# Reshaping a nanobody against a DinB-like protein

The starting design was a nanobody modelled against a DinB-like domain-containing protein from Bacillales, meeting it with all three CDR loops and part of the framework.

Target sequence: MLTRPTVNEYPPFYKRYIDLVPEQDLFSFLEQQSKEVDERLRDLPEDKWGYRYAPNKWRLKEVVGHIIDTELIMHFRLFHISRGDHAPLSGFDQEDYIQASPYGAYDPNSLLDYHKNVRQTTLSTLKGLTDDDWLKQGCIDDQPISTRSLAFIIAGHTLHHLNMIKEKYL

Starting nanobody: QVKLEESGGGLVQAGGSLRLSCAASGRTDELLYSGWFRQTPGKERELVAAIWLDDGSTHYADSVKGRFTISRDNAKSTVYLQMNSLKPEDTAVYYCAAAPEDPFGYYWGPGTQVTVSS

In silico complex, binder last:
């Protein structure tokens, strides 16, 4: 059953992201969010993709790269937990990932296509989950988290960064 | 990398106060969230108090609300937990944690013991 996770299903840190997700069908929201990422960003001029709103901040291209990185990691964690695997999961250093990434060399349209492909893969995984799978809990860094919490985190984290892009980059 | 170091733990009488400090070093400008967790033997870590480093908003566990205050000094990359009106049930190892945007990448300090005697 895919309903909003209760506060006991995730570390309180994620409440900030989960609370951003509106009360509506999560699958429809994720599909529409993918369209919004594409529509908002695809027609931006090339120099905008290199823009940093302050000297020590990522380029817009790197922010989109971070959205992709995070969805890949959260999708893997979701997949892992949904299979009942209790093996410990590691965090990642988002700055190290961006510094090592190929995103600087991506054509912007290719980067947006990559995000679209990642979201389609996420949706395929989610559509395959049973009601019991949604309620399974894993343990990441000694903190419990449910499968459905990770799905809401993907949506909320992307929305957080879309809002930040609107405010700081556009 | 980020490294966290706690200080300020110890033994205190019930009703007393302690102030914990957590100093962060390394690439601290990427941190978004910091907080204090505590753990008693045989139990999972529980969040005590947290602070968002960008806007200063806070969160507290119900068991400590009104008694504990989390604060930050961004210039020193340090987060504090002021613990007042301490109770024996507050006895635990207190861990400082901090995270960038990915909360499953928590950096943890080594922990500091707080013991509240009756």
């Amino acid at each position: 059953m895919l309903t909003r996770p209760t506060v006991n299903e995730y570390p309180p840190f994620y409440k900030r992201y989960i609370d951003l997700v509106p009360e509506q069908d999560l699958f429809s929201f994720l599909e529409q969010q993918s369209k919004e990422v594409d529509e908002r960003l695809r027609d931006l001029p090339e120099d905008k993709w290199g823009y940093r709103y302050a000297p020590n901040k990522w380029r817009l291209k790197e922010v989109v790269g971070h959205i992709i990185d995070t969805e890949l990691i959260m999708h893997f964690r979701l997949f892992h937990i949904s299979r009942g695997d209790h093996a410990p999961l590691s965090g990642f250093d988002q700055e190290d990932y961006i510094q090592a990434s190929p995103y600087g060399a991506y054509d912007p349209n290719s980067l947006l296509d990559y995000h679209k492909n990642v979201r389609q893969t996420t949706l395929s995984t989610l559509k395959g989950l049973t009601d019991d799978d949604w309620l399974k809990q894993g343990c990441i860094d000694d903190q419990p988290i449910s499968t459905r919490s990770l799905a809401f985190i993907i949506a909320g984290h992307t929305l957080h960064h879309l809002n930040m892009i609107k405010e700081k980059y556009l | 990398q980020v490294k966290l170091e706690e200080s300020g733990g110890g033994l205190v009488q019930a009703g007393g106060s302690l102030r914990l400090s957590c100093a962060a070093s390394g690439r601290t400008d990427e941190l978004l969230y910091s907080g204090w967790f505590r753990q008693t033997p045989g139990k999972e870590r529980e969040l005590v108090a947290a602070i968002w480093l960008d806007d200063g908003s806070t969160h507290y566990a119900d068991s400590v609300k009104g008694r504990f205050t989390i604060s930050r000094d961004n210039a020193k990359s340090t987060v504090y937990l002021q613990m007042n009106s301490l109770k024996p049930e507050d006895t635990a190892v207190y861990y400082c944690a901090a995270a960038p945007e990915d909360p499953f990448g928590y950096y943890w300090g080594p922990g500091t013991q707080v013991t509240v005697s009756s």

Numbering runs sequentially along each chain, not by an antibody scheme. The binder's Tyr33, Trp52 and Pro103 gathered around Phe13 on a target helix, while its Asp54 and Asp55 paired with target Arg16. CDR1 and CDR3 also reached the target loop carrying Asp93, and the framework lay against target Pro12, Asp141 and Gln143.

All structures and binding changes here were computed, not measured in a laboratory. Each design was built on, and compared with, the current lead, initially the starting nanobody.

## 1. Arg27→Tyr and Gly105→Asp

Arg27 in CDR1 formed salt bridges with target Asp93 and Asp96, and Gly105 in CDR3 grazed target Gly91. The pair was predicted to be damaging, leaving no reliable binding pose. Removing a positive charge and adding a negative one probably suited this acidic region poorly.

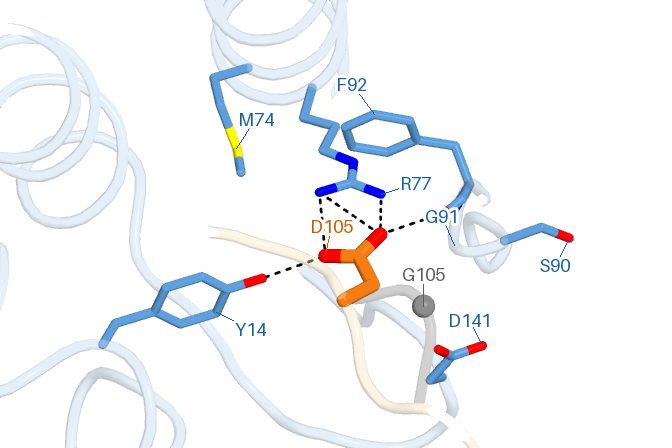
Gly105→Asp near target Gly91, Phe92 and Asp141, with the old residue gray, the new one orange and the target's residues blue. Each close-up shows one of several predicted models, with close polar atoms joined by dashes; some don't hold up in repeat predictions, and the text doesn't count them.

## 2. Tyr33→Phe

Tyr33 in CDR1 rested against target Phe13. Removing its hydroxyl was predicted to be tolerated, and the lead stayed unchanged. Phenylalanine kept the contact, suggesting that the ring sufficed in this pose.

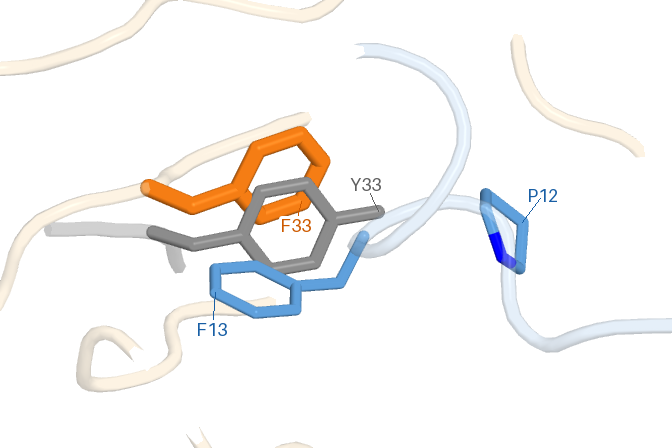
Tyr33→Phe beside target Pro12 and Phe13.

## 3. Asp29→Glu and Asp55→Val

Asp29 in CDR1 only brushed target Asn56, whereas Asp55 in CDR2 formed a salt bridge with target Arg16. The prediction was damaging, and the binder could not be placed with confidence. Valine cannot pair with arginine, a plausible cause, although neither substitution was tested alone.

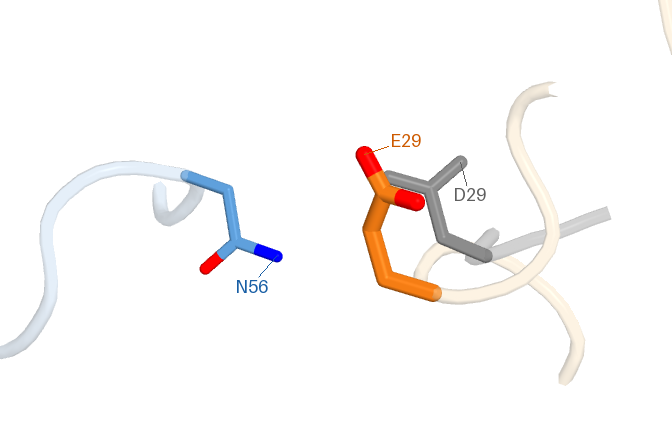
Asp29→Glu beside target Asn56.

## 4. Glu101→Lys and Pro103→Ser

In CDR3, the Glu101 backbone hydrogen-bonded to target Tyr17, and Pro103 nestled among target Phe13, Tyr14 and Tyr17. Changing both was predicted to be damaging. No dependable pose emerged, so contacts could not show whether charge reversal or proline loss mattered more.

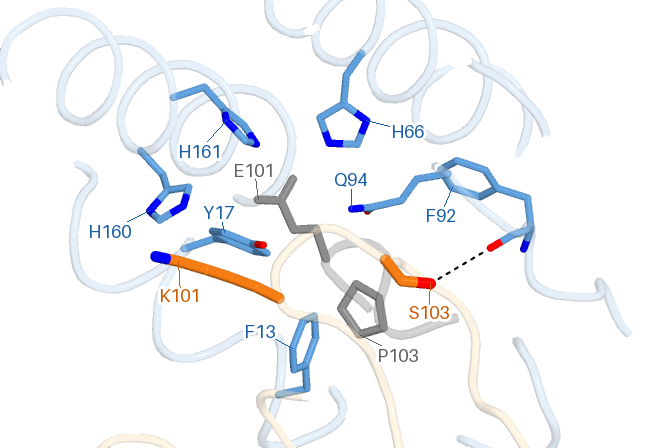
Glu101→Lys and Pro103→Ser with target Phe13, Tyr17, Phe92 and Gln94.

## 5. Tyr107→Phe

Tyr107 in CDR3 hydrogen-bonded to target Asp93. Phenylalanine was predicted to be tolerated but was not kept. It made only slight contact with that aspartate, so the bond appeared dispensable.

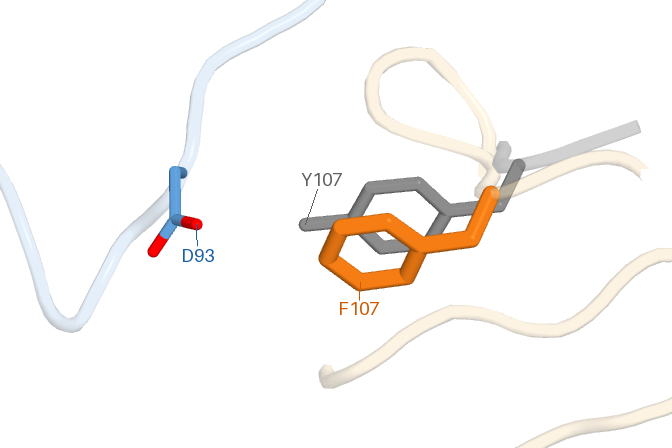
Tyr107→Phe beside target Asp93.

## 6. Pro100→Lys and Gly105→Lys

Within CDR3, Pro100 leaned on target Gln94, and Gly105 scarcely reached target Gly91. The two lysines were predicted to be strongly advantageous, and this became the current lead.

Lys100 retained the contact with target Gln94 and added a salt bridge to target Asp93, while Lys105 lay along target Gly91, Phe92 and Asp93. Binder Asp102 gained hydrogen bonds to the target's Tyr14 and Phe92 backbone, though binder Glu101 lost its bond to target Tyr17. Long, positive side chains likely complemented this acidic loop, but neither lysine could be credited separately.

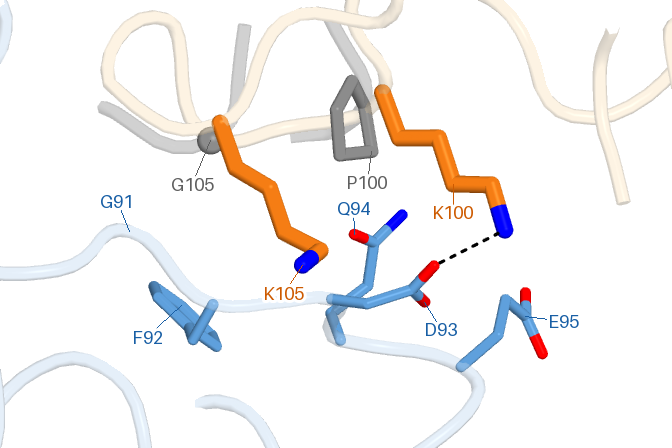
Pro100→Lys and Gly105→Lys along target residues Gly91 to Glu95.

## 7. Tyr33→Phe and Phe104→Met

Binder Tyr33 now both touched target Phe13 and hydrogen-bonded to its backbone. Phe104 in CDR3 contacted a broad target patch including Pro11, Tyr14, Arg77, Ile140 and Ile145. This design was predicted to be damaging. Phe33 kept the packing without the bond, and Met104 reached only target Pro11, Tyr14 and Ile140. Either loss could have mattered, since design 2 had tested Phe33 before that bond appeared.

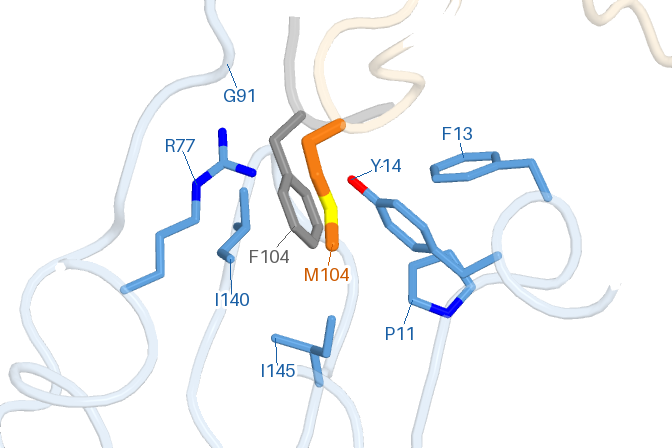
Phe104→Met among target Pro11, Tyr14, Arg77 and Ile140.

## 8. Ala99→Leu and Pro103→Ser

Ala99 in CDR3 had no stable target contact. Pro103 sat against target Pro11, Phe13 and Tyr14, its backbone bonded to target Gln143. Predicted to be advantageous, the pair was carried into a new lead.

The pose shifted. Leu99 settled against target Phe13, as did binder Phe104, while Ser103 only skimmed the surface. Framework Arg45 gained a salt bridge to target Asp142, and binder Lys100 lost its bridge to target Asp93. Leucine may have taken over the proline's hydrophobic role, which could explain why Ser103 fared differently in design 4.

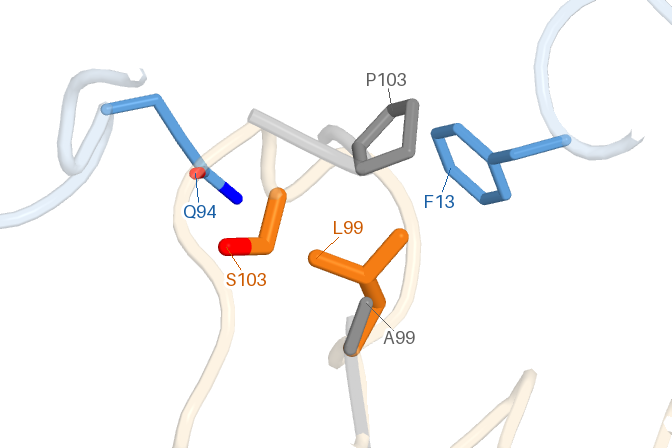
Ala99→Leu and Pro103→Ser near target Phe13 and Gln94, with the old binder laid onto the new pose.

## 9. Leu99→His and Ser103→Phe

Binder Leu99 pressed against target Phe13, and Ser103 lightly touched target Phe13 and Gln94. Replacing them was predicted to be damaging. His99 hardly reached target Phe13, and although Phe103 met target Asp93 and Gln94, binder Arg45 lost its salt bridge and binder Lys105 and Tyr106 lost hydrogen bonds. Poorer hydrophobic packing or added bulk may have unsettled the loop.

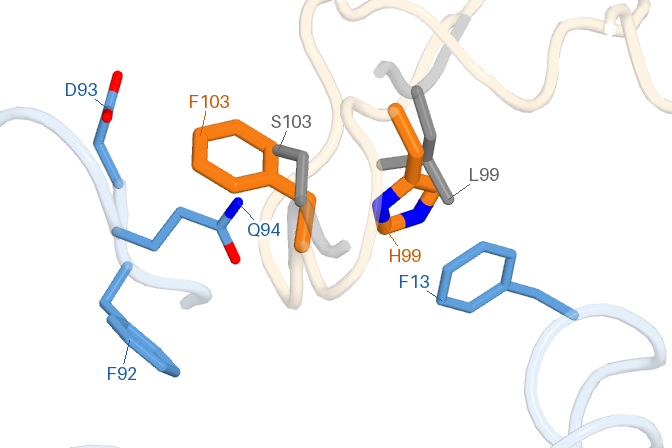
Leu99→His and Ser103→Phe with target Phe13, Phe92, Asp93 and Gln94.

## 10. Ser34→Ala

Ser34 in CDR1 made no lasting contact with the target. Alanine was predicted to be tolerated, leaving the lead as it was. It made no lasting contact either, which probably explains the indifference.

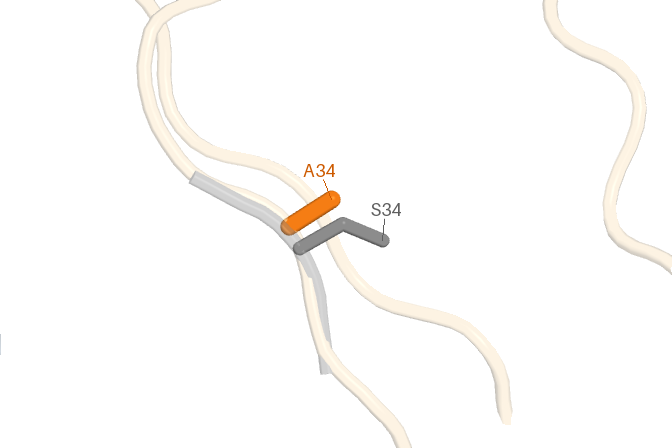
Ser34→Ala, with no target residue close enough to draw.

## 11. Glu30→Ile

Glu30 in CDR1 had no consistent target partner in the current lead. Isoleucine was predicted to be advantageous and was carried forward. It found no partner either, though framework Leu47 gained contact with target Gln143. Direct contacts did not explain the gain. Reduced repulsion is possible, since the glutamate had started near target Asp93 and Glu95.

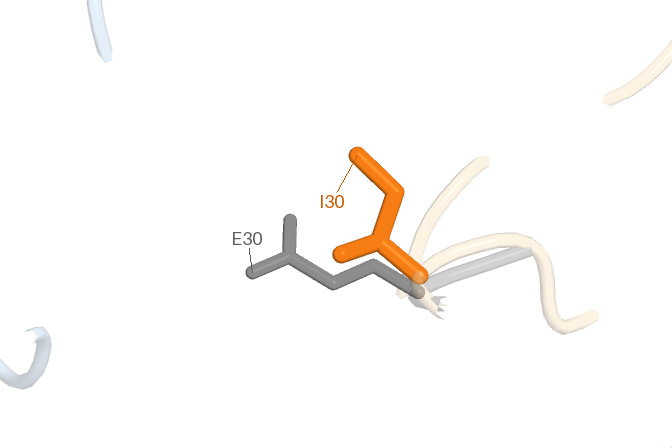
Glu30→Ile, with no target residue within drawing range.

## 12. Ser34→Ala and Glu101→Lys

Binder Ser34 still lacked a steady contact, while the backbone of Glu101 hydrogen-bonded to target Gln94. The combination was predicted to be neutral and was not adopted. Lys101 preserved that bond, which needs no particular side chain. A new salt bridge between binder Lys100 and target Glu95 brought no evident benefit.

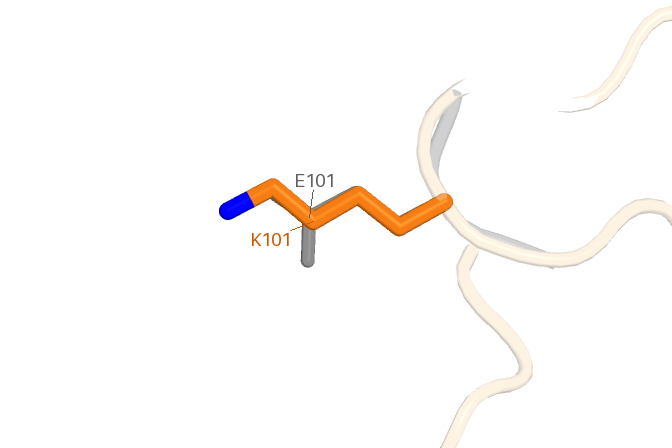
Glu101→Lys, with no target residue near enough to show.

## 13. Ser103→Tyr and Lys105→Asn

Binder Ser103 hydrogen-bonded to target Gln94. Lys105 lay against target Phe92 and Asp93, bonding backbone to backbone with the former. The prediction was severely damaging. Neither replacement held a steady contact, and the binder also lost the Arg45 salt bridge and the packing of Phe104 against target Phe13. The original pair probably helped hold CDR3 against the target loop.

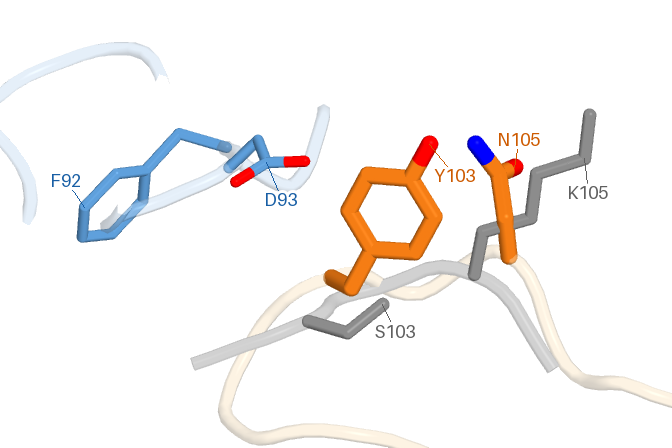
Ser103→Tyr and Lys105→Asn near target Phe92 and Asp93, with the old binder laid onto the new pose.

## 14. Glu101→Lys

Binder Glu101 reached target Gln94 through a backbone hydrogen bond. On its own, the charge reversal was predicted to be tolerated, without displacing the lead. Lys101 only brushed that glutamine, but the backbone of binder Asp102 bonded to it instead, perhaps compensating.

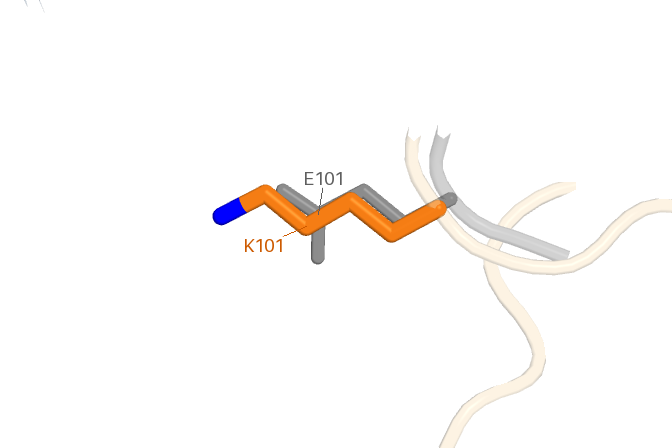
Glu101→Lys, with no target residue close enough to draw.

## 15. Trp52→Asp and Ser103→Asp

Trp52 in CDR2 covered target Phe13 and Arg16, and Ser103 bonded to target Gln94. Two aspartates were predicted to be highly damaging. Asp52 kept only marginal contact with target Arg16. Asp103 bonded to target Gln94 through its backbone but brought negative charge close to target Asp93. Lost aromatic packing and repulsion were both likely contributors, and the binder's Tyr33 hydrogen bond and Arg45 salt bridge also disappeared.

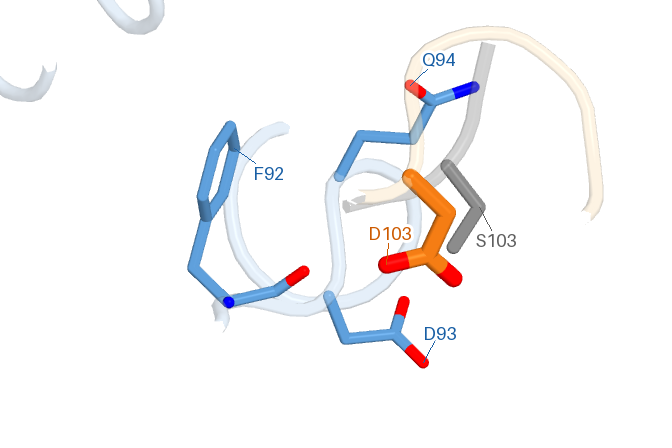
Ser103→Asp beside target Phe92, Asp93 and Gln94.

## 16. Tyr106→Trp

Tyr106 in CDR3 rested on target Asp141 and hydrogen-bonded to target Gln143. The larger ring was predicted to be damaging. Tryptophan touched and bonded to target Asp141 but gave up the bond to Gln143, suggesting that tyrosine's size and hydroxyl fitted better.

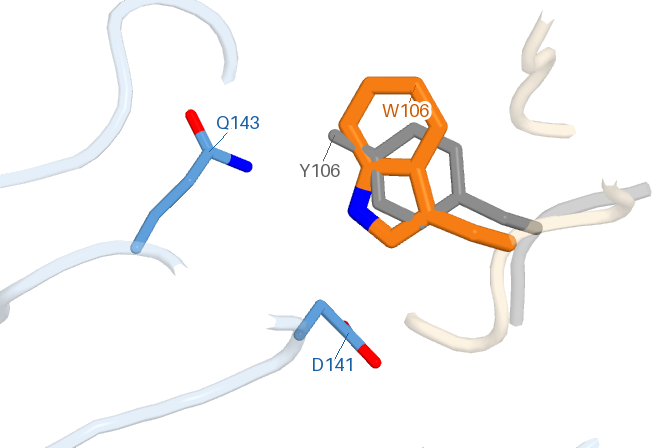
Tyr106→Trp beside target Asp141 and Gln143.

## 17. Ser34→Ala

Binder Ser34, still without a stable partner, was changed alone in the lead carrying Ile30. Again the substitution was predicted to be tolerated and was not retained. Alanine engaged nothing steadily, and framework Glu44 approached the like-charged target Asp142 at no apparent cost.

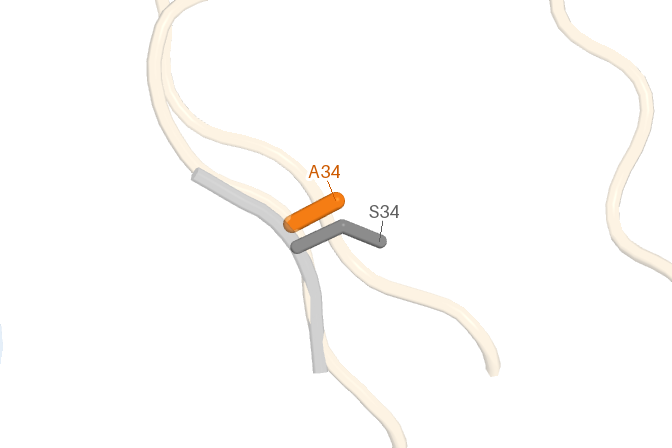
Ser34→Ala, with no target residue near enough to show.

## 18. Asp55→Arg and Phe104→Leu

Binder Asp55 paired with target Arg16. Phe104 sat among target Phe13, Tyr14, Tyr17, Thr70, Met74 and Phe92, bonding backbone to backbone with the last. These substitutions were predicted to be severely damaging, and no trustworthy pose remained. Arginine could have repelled target Arg16, and leucine could have underfilled the aromatic pocket, but the effects were not separated.

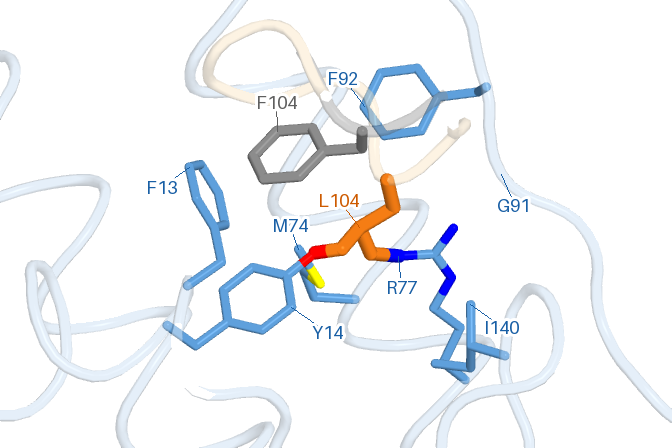
Phe104→Leu among target Phe13, Tyr14, Met74 and Phe92.

## What this target wants from a binder

Design 11 was the best overall, carrying Glu30→Ile, Ala99→Leu, Pro100→Lys, Pro103→Ser and Gly105→Lys. Its predicted binding was far better than that of the start, with a confidently modelled interface.

Final nanobody: QVKLEESGGGLVQAGGSLRLSCAASGRTDILLYSGWFRQTPGKERELVAAIWLDDGSTHYADSVKGRFTISRDNAKSTVYLQMNSLKPEDTAVYYCAALKEDSFKYYWGPGTQVTVSS

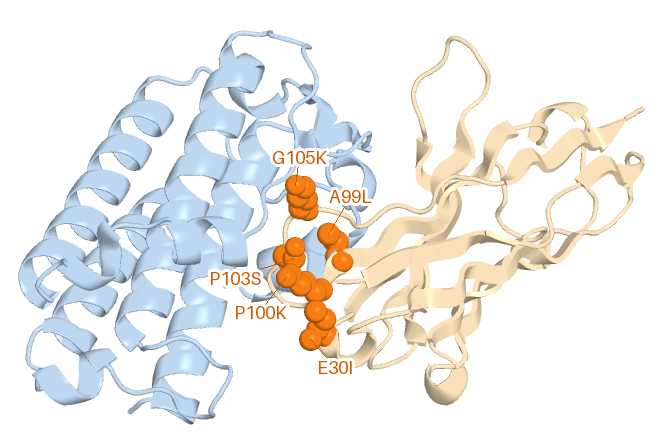
The final complex, with the target pale blue, the binder pale orange and side chains that differ from the start as orange spheres.

The predictions favored hydrophobic cover for target Phe13, supplied by binder Tyr33, Trp52 and Leu99, with the ring of Phe104 filling the neighboring pocket. Along target Phe92 to Gln94, they favored a small hydrogen-bonding residue at binder position 103 and lysine at 105. Lys100 arrived with the largest gain but held no steady contact in the final model. At the edges, binder Asp54 and Asp55 paired with target Arg16, binder Arg45 with target Asp142, and binder Tyr106 with target Gln143. Isoleucine was preferred to glutamate at binder position 30, while positions 34, 101 and 107 accepted the single substitutions tried.

The predictions disfavored tryptophan at binder position 106, as well as designs that added acid near target Asp93, removed binder Asp55, put large rings at 103, or took the rings from 52 or 104. Apart from the tryptophan, these warnings came from paired substitutions, so each remains an inference about the individual position.